# Antibody Fv variants against an Lrp/AsnC family regulator

Target, an Lrp/AsnC family transcriptional regulator from Alphaproteobacteria: MPDPACPGAVERNFVQLDKRDLKILHELQADNTITYRELANRVALSPSACVARVKQLEDQGYILGYHAAIAIERVRPTFVMVAEVSMASHVPDDLAQFDALLISMPEVIEVLRVNGPFDYIVKFLLSDVREWQGFAHRLLAPQNRVEKMVSHVVMQELKPFRGYPIPQR

Starting Fv, with heavy (H:) and light (L:) chains each numbered sequentially: VH: EVQLVQSGAEVKKPGASVKVSCKASGYTSNLLRMHWVRQAPGQGLEWIGGITTTTGSTIYRRKFQGRVTMTADTSTSTVYMELSSLRSEDTAVYYCARQSITILDYWGQGTLVTVSS VL: DVQVTQSPSSLSASVGDRVTITCRSSQSLQNSKGYNLLSWYLHKPGKAPQLLIYEASIRASGVPDRFSGSGSGTDFTLTISSLQPEDFATYYCMQIFTPRLTFGQGTKVEIK

A model of the two together, with the target as the first chain:
């Protein structure tokens, strides 16, 4: 029953994930040090069945990786900025060059291409305002074709990303 | 269903470098954490190093530190291992393997690297 | 670095024999939840290594019941209860407790 006039809005079939697949995703997101024995116990499968399901979830790209959550403010000075960036050129090559620049910068911790009044939302992790000034000057260099950049100091991160809500069945 | 396909055999002279590739079949494949393991003739399996493919973060066996570089290209589902300053004792079959939680679940077919003068 | 040492380095056996291979680690491989991060692999020339046992005692899918793993902490054992012709191979233990993985030196099982 997909509406053919609405491309991509309703592709009929996601790969079917059953109740235990969803519970596996939940447990793995919550604990990246888990063993197969512990995971199998939590999701009520044999270890061999659990291995098979996890491998399928990994193979099909439902699990992208395993990472520690770091309290970065305890490790280094932190100064977080969010910028709204508007480009002077929307020529595909110019956008691709700017995409590549942003992706290459370790100070840039998140980049979103968005619709609306500006083209990007960019999140930066820096050490202080002086570092921001130097970084902003680099981004605003004429060859990058940035028309406007509006920056915001993050005063407090009230709800950091801690994972996705995984549906239960 | 995931297959790891490695590049073909190489013959190198001492002092040269070799770069071995390992590509996962299918674009839905996730590389996760990849490892390189070798076996020299008459020897056991030897871990060389590993890479977390999403970050590019690497860790190497200490004896290879300074001679090995591992990289990943997630857009092509490929990892690479480059070993420099080759010696005759680097003659071996080199395997890539993917880590899934506590196991190495997929292994490449192996790549023979021969170092001879 | 964690060292793992296998014993014996080789053995000769006949079809039907019980075979025991040991693996000793220089430090405990038991994580904070009590699980042991030691695996056993089979390797035949010209083939990729094959997982037999993981987390010390869990048989991988498709591995025959004659293979079993036991042990904890620093001492681990692979047992083949009744050796079959296809079991003549080299066996390796491997620790995955630390980010730097370690294989034992291998145990070659040969036909007598």
């Amino acid at each position: 029953m997909p509406d053919p006039a609405c491309p991509g809005a309703v592709e009929r079939n996601f790969v079917q994930l059953d109740k235990r697949d969803l519970k596996i995703l939940h447990e793995l997101q919550a604990d990246n040090t888990i063993t197969y024995r512990e995971l199998a116990n939590r999701v009520a499968l044999s270890p061999s069945a659990c291995v098979a399901r996890v491998k399928q979830l990994e193979d099909q790209g439902y699990i992208l990786g395993y990472h520690a959550a770091i309290a970065i403010e305890r490790v280094r000075p932190t100064f977080v900025m969010v910028a709204e960036v508007s480009m002077a050129s929307h020529v595909p090559d110019d956008l691709a060059q700017f995409d590549a620049l942003l992706i290459s910068m370790p100070e840039v911790i998140e980049v979103l291409r968005v619709n609306g009044p500006f083209d990007y939302i960019v999140k930066f992790l820096l050490s202080d305002v002086r570092e921001w000034q130097g970084f902003a000057h680099r981004l605003l260099a004429p060859q990058n074709r940035v028309e406007k950049m509006v920056s915001h100091v993050v005063m407090q991160e009230l709800k950091p990303f801690r994972g996705y809500p995984i549906p239960q069945r | 269903e995931v297959q790891l396909v490695q590049s073909g055999a190489e013959v190198k002279k001492p002092g040269a470098s070799v770069k071995v590739s390992c590509k996962a079949s299918g674009y839905t494949s996730n590389l996760l954490r990849m490892h390189w393991v070798r076996q020299a003739p008459g020897q056991g399996l030897e871990w060389i190093g590993g890479i977390t493919t999403t970050t590019g973060s690497t860790i190497y066996r200490r004896k290879f530190q300074g001679r090995v570089t591992m990289t990943a290209d997630t857009s092509t589902s490929t990892v690479y291992m480059e070993l420099s300053s080759l010696r005759s004792e680097d003659t071996a079959v080199y395997y890539c393997a993917r880590q899934s939680i506590t196991i190495l679940d997929y292994w490449g077919q192996g790549t023979l690297v021969t170092v001879s003068s | 670095d964690v060292q793992v040492t296998q014993s014996p380095s080789s053995l000769s056996a006949s079809v039907g024999d019980r075979v025991t291979i040991t693996c000793r680690s220089s430090q405990s491989l038991q994580n904070s939840k009590g699980y042991n991060l030691l695996s056993w692999y089979l390797h035949k020339p010209g083939k990729a290594p094959q997982l037999l046992i993981y987390e010390a005692s869990i048989r991988a899918s498709g591995v025959p019941d004659r293979f079993s793993g036991s042990g904890s902490g620093t001492d681990f054992t692979l047992t083949i209860s009744s050796l079959q012709p296809e079991d003549f191979a080299t066996y390796y233990c491997m620790q995955i407790f630390t980010p730097r993985l370690t294989f034992g030196q291998g145990t070659k099982v040969e036909i007598k």

Structures and outcomes alike are computed predictions, unconfirmed by experiment.

## Trial 1: H:T54->S

H:T54, in CDR-H2, hydrogen-bonds to target H67. With H:T54->S in place, predicted binding stays about level, and the starting design remains the incumbent. Serine only grazes target L64 and H67, which suggests the original hydrogen bond contributes little.

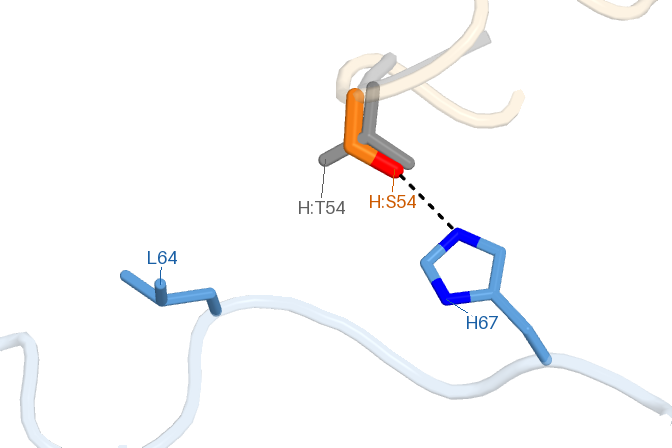
H:T54->S beside target L64 and H67, with the old side chain gray, the new one orange and the target's residues blue. Only one of the repeated predictions is pictured each time, with dashes for its possible hydrogen bonds; a bond that most other predictions lack is treated as absent in the text.

## Trial 2: H:N30->W and L:Y54->V

H:N30, in CDR-H1, hydrogen-bonds to the backbone of target I63 and rests against L64. Framework residue L:Y54 lies against target Y36 and V51.

In this variant, predicted recognition of the target is poorer, and the incumbent stays. No reliable pose emerges. Losing a backbone hydrogen bond or losing aromatic packing could each be responsible.

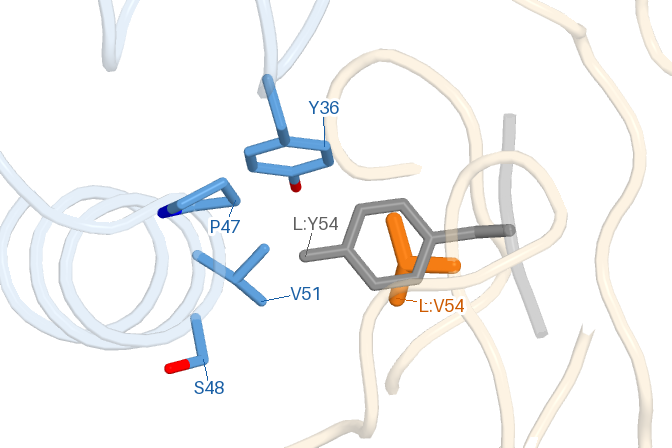
L:Y54->V with target Y36, P47, S48 and V51.

## Trial 3: H:T52->D

H:T52, in CDR-H2, has no consistent contact with the target. Given H:T52->D, binding is expected to improve, and this design becomes the incumbent. Aspartate only brushes target Y66 and H67. A polar attraction is plausible, but such light contact does not explain the gain.

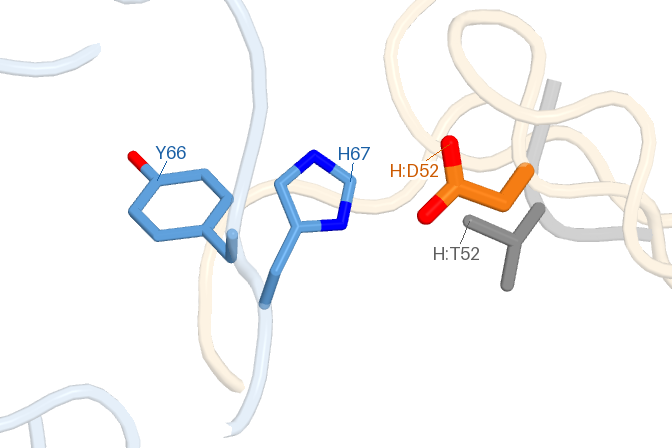
H:T52->D with target Y66 and H67.

## Trial 4: H:N30->Y and H:T102->Q

In the incumbent, H:N30 hydrogen-bonds to the target backbone at E58 and I63, while H:T102 in CDR-H3 sits against target T35.

With these swaps, binding drops sharply, per the model, and neither is kept. The complex is too uncertain to read. Tyrosine may be unable to reproduce asparagine's backbone bonds, or the longer glutamine may crowd target T35.

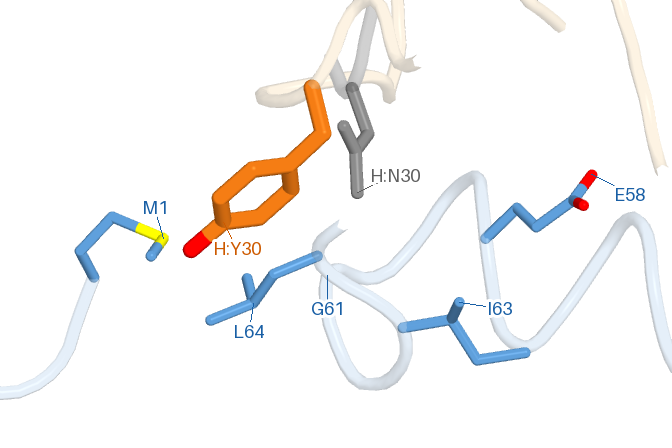
H:N30->Y with target E58, G61, I63 and L64.

## Trial 5: H:N30->F and H:S100->K

H:N30 holds the same backbone bonds, and H:S100 in CDR-H3 hydrogen-bonds to target Y36 and E58.

Judged against the incumbent, the pair confers greatly diminished predicted binding and is set aside. There is no dependable pose. Phenylalanine's side chain cannot replace the hydrogen bonds, and lysine, though opposite in charge to target E58, may be too long for serine's place.

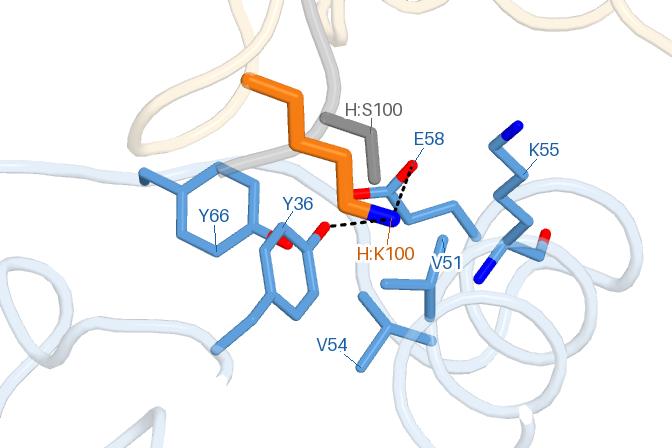
H:S100->K with target Y36, V54, K55 and E58.

## Trial 6: H:Y106->K

H:Y106, in CDR-H3, leans on target K55 and D59 and hydrogen-bonds to the latter. With lysine in place, modelled binding stays roughly level, so the incumbent stands. H:K106 forms a salt bridge with target D59, while H:T28 loses its packing there. The gain and losses may cancel.

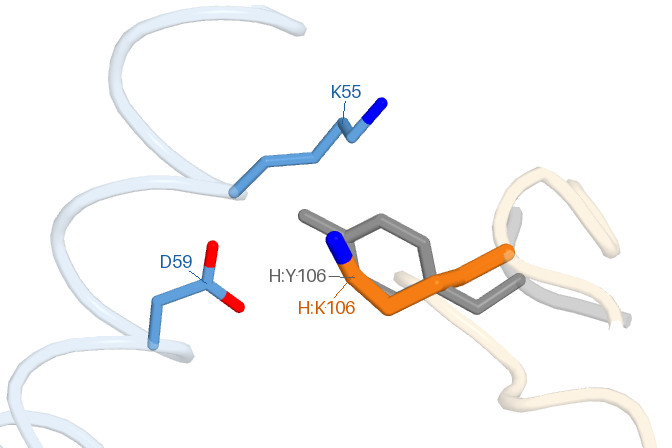
H:Y106->K with target K55 and D59.

## Trial 7: H:S29->N and H:I103->W

H:S29 in CDR-H1 just reaches target D59, and H:I103 in CDR-H3 presses against target Y36.

In this variant, computed recognition is far poorer, and both swaps are dropped. The Fv cannot be placed with confidence. Tryptophan may be too bulky beside target Y36, though its effect cannot be separated from the asparagine's.

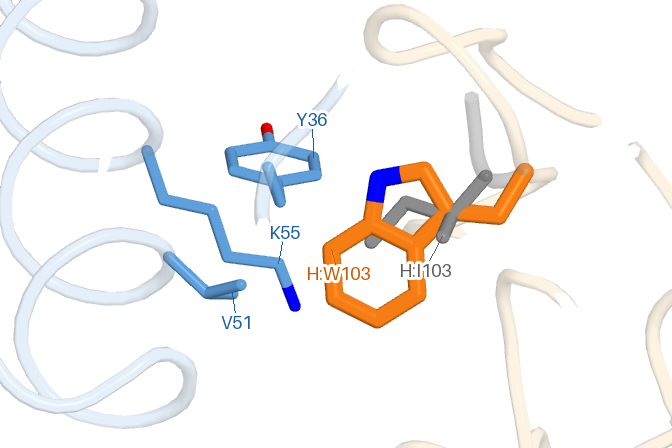
H:I103->W with target Y36, V51 and K55.

## Trial 8: H:D52->I and L:K33->N

H:D52 skims target Y66 and H67. L:K33, in CDR-L1, forms salt bridges with target D31 and E38, near the like-charged R42.

Given these swaps, the model expects much diminished binding, and the incumbent is unchanged. No trustworthy pose results. Each swap removes a charge, so the cost could lie in the lysine's salt bridges, the aspartate, or both.

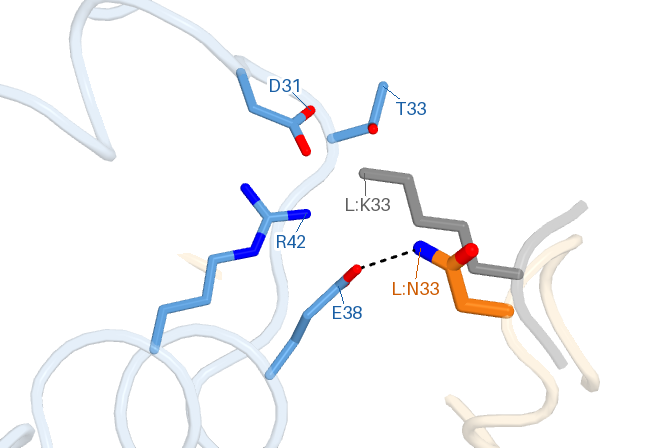
L:K33->N with target D31, T33, E38 and R42.

## Trial 9: H:I101->L and L:I58->V

H:I101 in CDR-H3 contacts target T35, Y36 and V54. L:I58 in CDR-L2 lies against target R37 and P47.

Binding holds about steady, per the model, and the incumbent stays. Leucine meets target L28, Y36 and Y66, valine keeps the old partners, and H:S100 adds a backbone hydrogen bond to target Y36. This looks like an exchange of comparable hydrophobic contacts, although opposing effects could be hidden.

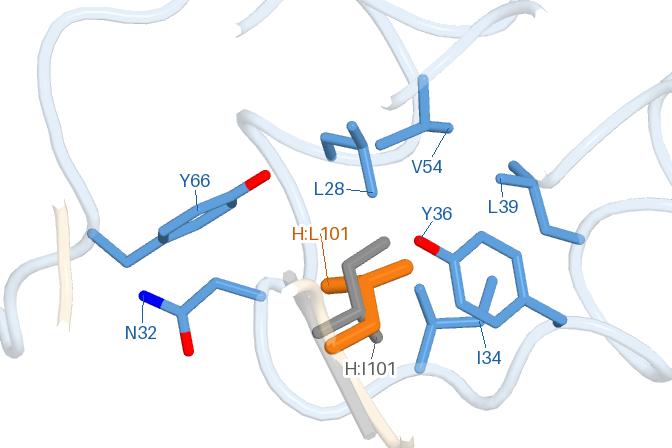
H:I101->L with target L28, Y36, V54 and Y66.

## Trial 10: H:Q99->R and H:I101->L

H:Q99, in CDR-H3, makes no lasting target contact, and H:I101 still touches target T35, Y36 and V54.

Against the incumbent, the pair confers improved predicted binding, and both swaps carry forward. Leucine nestles among target L28, Y36, V54 and Y66, while arginine only grazes E58. H:R33 gains packing against target Y66, and H:S100 gains the backbone bond to Y36. Arginine may complement the nearby acidic surface or help seat the loop, but neither swap is tested alone.

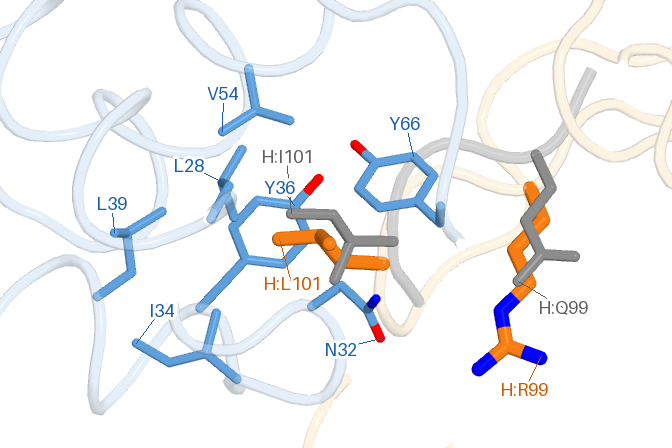
H:I101->L and H:Q99->R with target L28, Y36, V54 and Y66.

## Trial 11: H:T28->S and H:L101->R

H:T28, in CDR-H1, hydrogen-bonds to the backbone of target D59 and rests on D59 and Q60. H:L101 occupies the patch formed by target L28, Y36, V54 and Y66.

With both swaps in place, predicted binding falls steeply, and neither is retained. The pose is unresolved. Burying a charge among hydrophobic residues is the likelier cause, though serine may contribute.

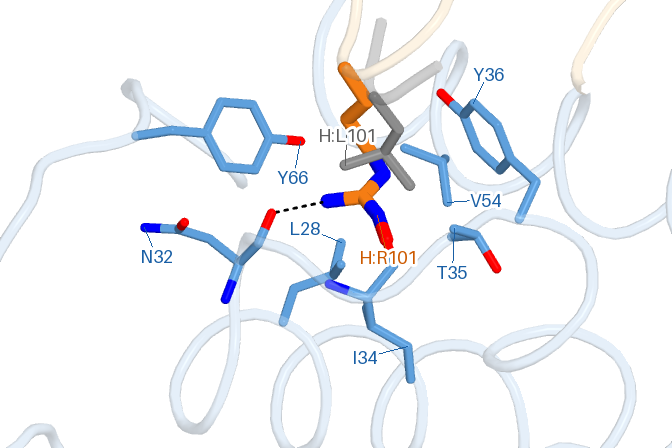
H:L101->R with target L28, Y36, V54 and Y66.

## Trial 12: L:N31->F and L:S57->T

L:N31 in CDR-L1 lightly touches target T35, and L:S57 in CDR-L2 hydrogen-bonds to target R37.

In this variant, modelled recognition is much poorer, so the incumbent holds. Phenylalanine packs against target T33 and T35, and threonine preserves the bond to R37. However, H:T28 loses its bond to the target D59 backbone, and H:L101 leaves target V54. Added light-chain bulk may shift the whole Fv, outweighing the local gain.

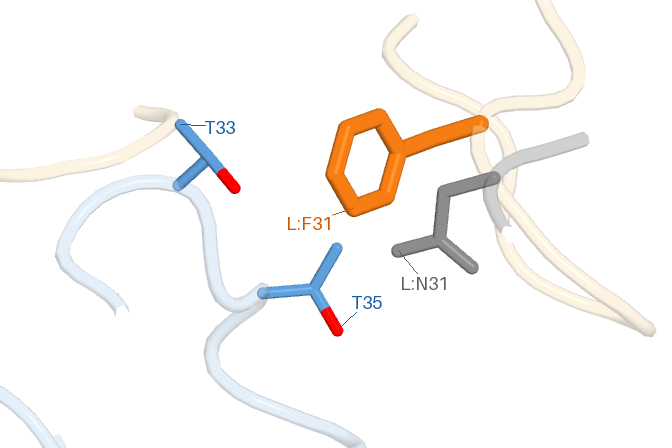
L:N31->F with target T33 and T35.

## Trial 13: H:S29->Y and H:D52->V

H:S29 has only glancing contact with target D59, as does H:D52 with target Y66 and H67.

Given this pair, expected binding is diminished, and it is not kept. Tyrosine lies on target G61, valine finds no stable partner, and H:L101 again loses target V54. Giving up the aspartate plausibly costs something, consistent with trials 3 and 8, but tyrosine may also disturb the fit.

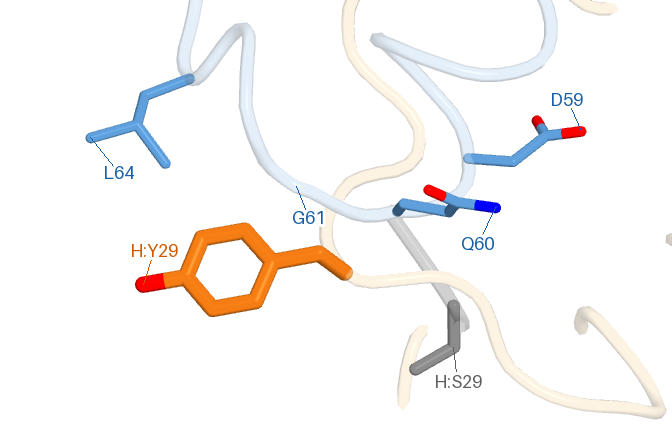
H:S29->Y with target D59, Q60, G61 and L64.

## Trial 14: H:T28->R and H:L32->Y

H:T28 engages target D59 and Q60, while H:L32, also in CDR-H1, sits against target E58 and L64.

Relative to the incumbent, these swaps confer far weaker predicted binding and are discarded. Arginine retains only target Q60, and tyrosine moves onto I63, L64 and G65. H:R33 loses target Y66, and H:L101 loses target V54. The larger side chains may lever the binder away from the hydrophobic patch.

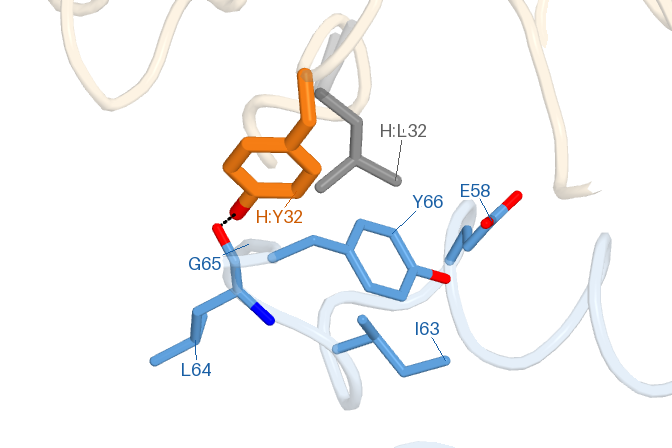
H:L32->Y with target E58, I63, L64 and G65.

## Trial 15: H:D105->A and L:I58->L

H:D105, in CDR-H3, touches target K55 but sits near the like-charged E58. L:I58 rests against target R37 and P47.

With these swaps in place, computed binding rises, and the design becomes the incumbent. Alanine still touches target K55, and leucine keeps R37 and P47. Relief of repulsion from target E58 is a likely reason, though a better leucine fit cannot be excluded.

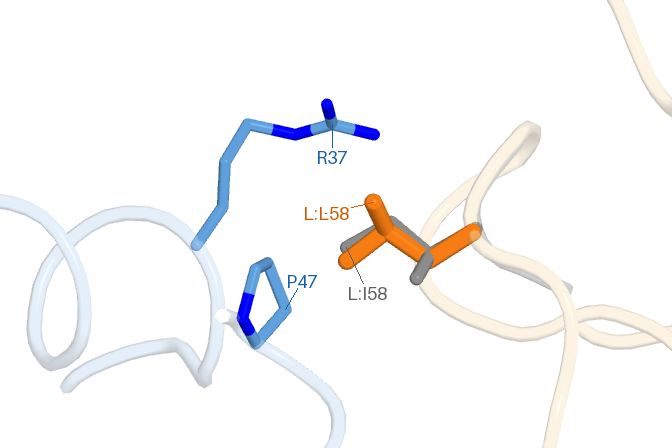
L:I58->L with target R37 and P47.

## The design with H:T52->D, H:Q99->R, H:I101->L, H:D105->A and L:I58->L

The trial 15 design is the best overall, with a confidently modelled interface and predicted binding far better than the start's.

Its sequence: VH: EVQLVQSGAEVKKPGASVKVSCKASGYTSNLLRMHWVRQAPGQGLEWIGGIDTTTGSTIYRRKFQGRVTMTADTSTSTVYMELSSLRSEDTAVYYCARRSLTILAYWGQGTLVTVSS VL: DVQVTQSPSSLSASVGDRVTITCRSSQSLQNSKGYNLLSWYLHKPGKAPQLLIYEASLRASGVPDRFSGSGSGTDFTLTISSLQPEDFATYYCMQIFTPRLTFGQGTKVEIK

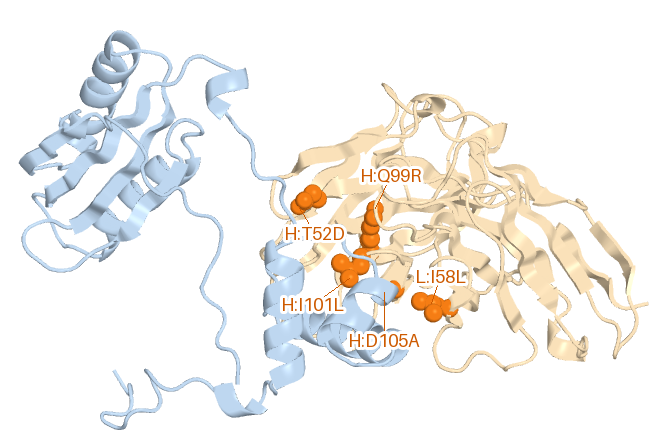
The whole final complex, target pale blue and binder pale orange, with side chains that differ from the start as orange spheres.

## What this target wants from a binder

The predictions favor a CDR-H3 fitted closely around target Y36: an aliphatic side chain at H:101 reaching target L28, V54 and Y66, a small hydrogen-bonding residue at H:100, and moderate size at H:102 and H:103. Near target E58 and D59, they favor positive or neutral residues, with H:R98 supplying salt bridges alongside H:R99 and H:A105. Tyrosine and lysine serve about equally at H:106.

Around this center, the preferred design keeps H:N30 bonded to the target backbone, L:K33 paired with target E38, L:Y54 against target Y36, and L:E55 and L:S57 bonded to target R37, with an aliphatic residue at L:58. Aspartate at H:52 is the only gain isolated by a single swap.

The predictions disfavor charge at H:101, lysine at H:100, hydrophobic replacements for H:D52, and aromatic bulk at H:29, H:30, H:32, H:103 or L:31. Each of these cautions comes from paired swaps, so blame for any one position remains an inference.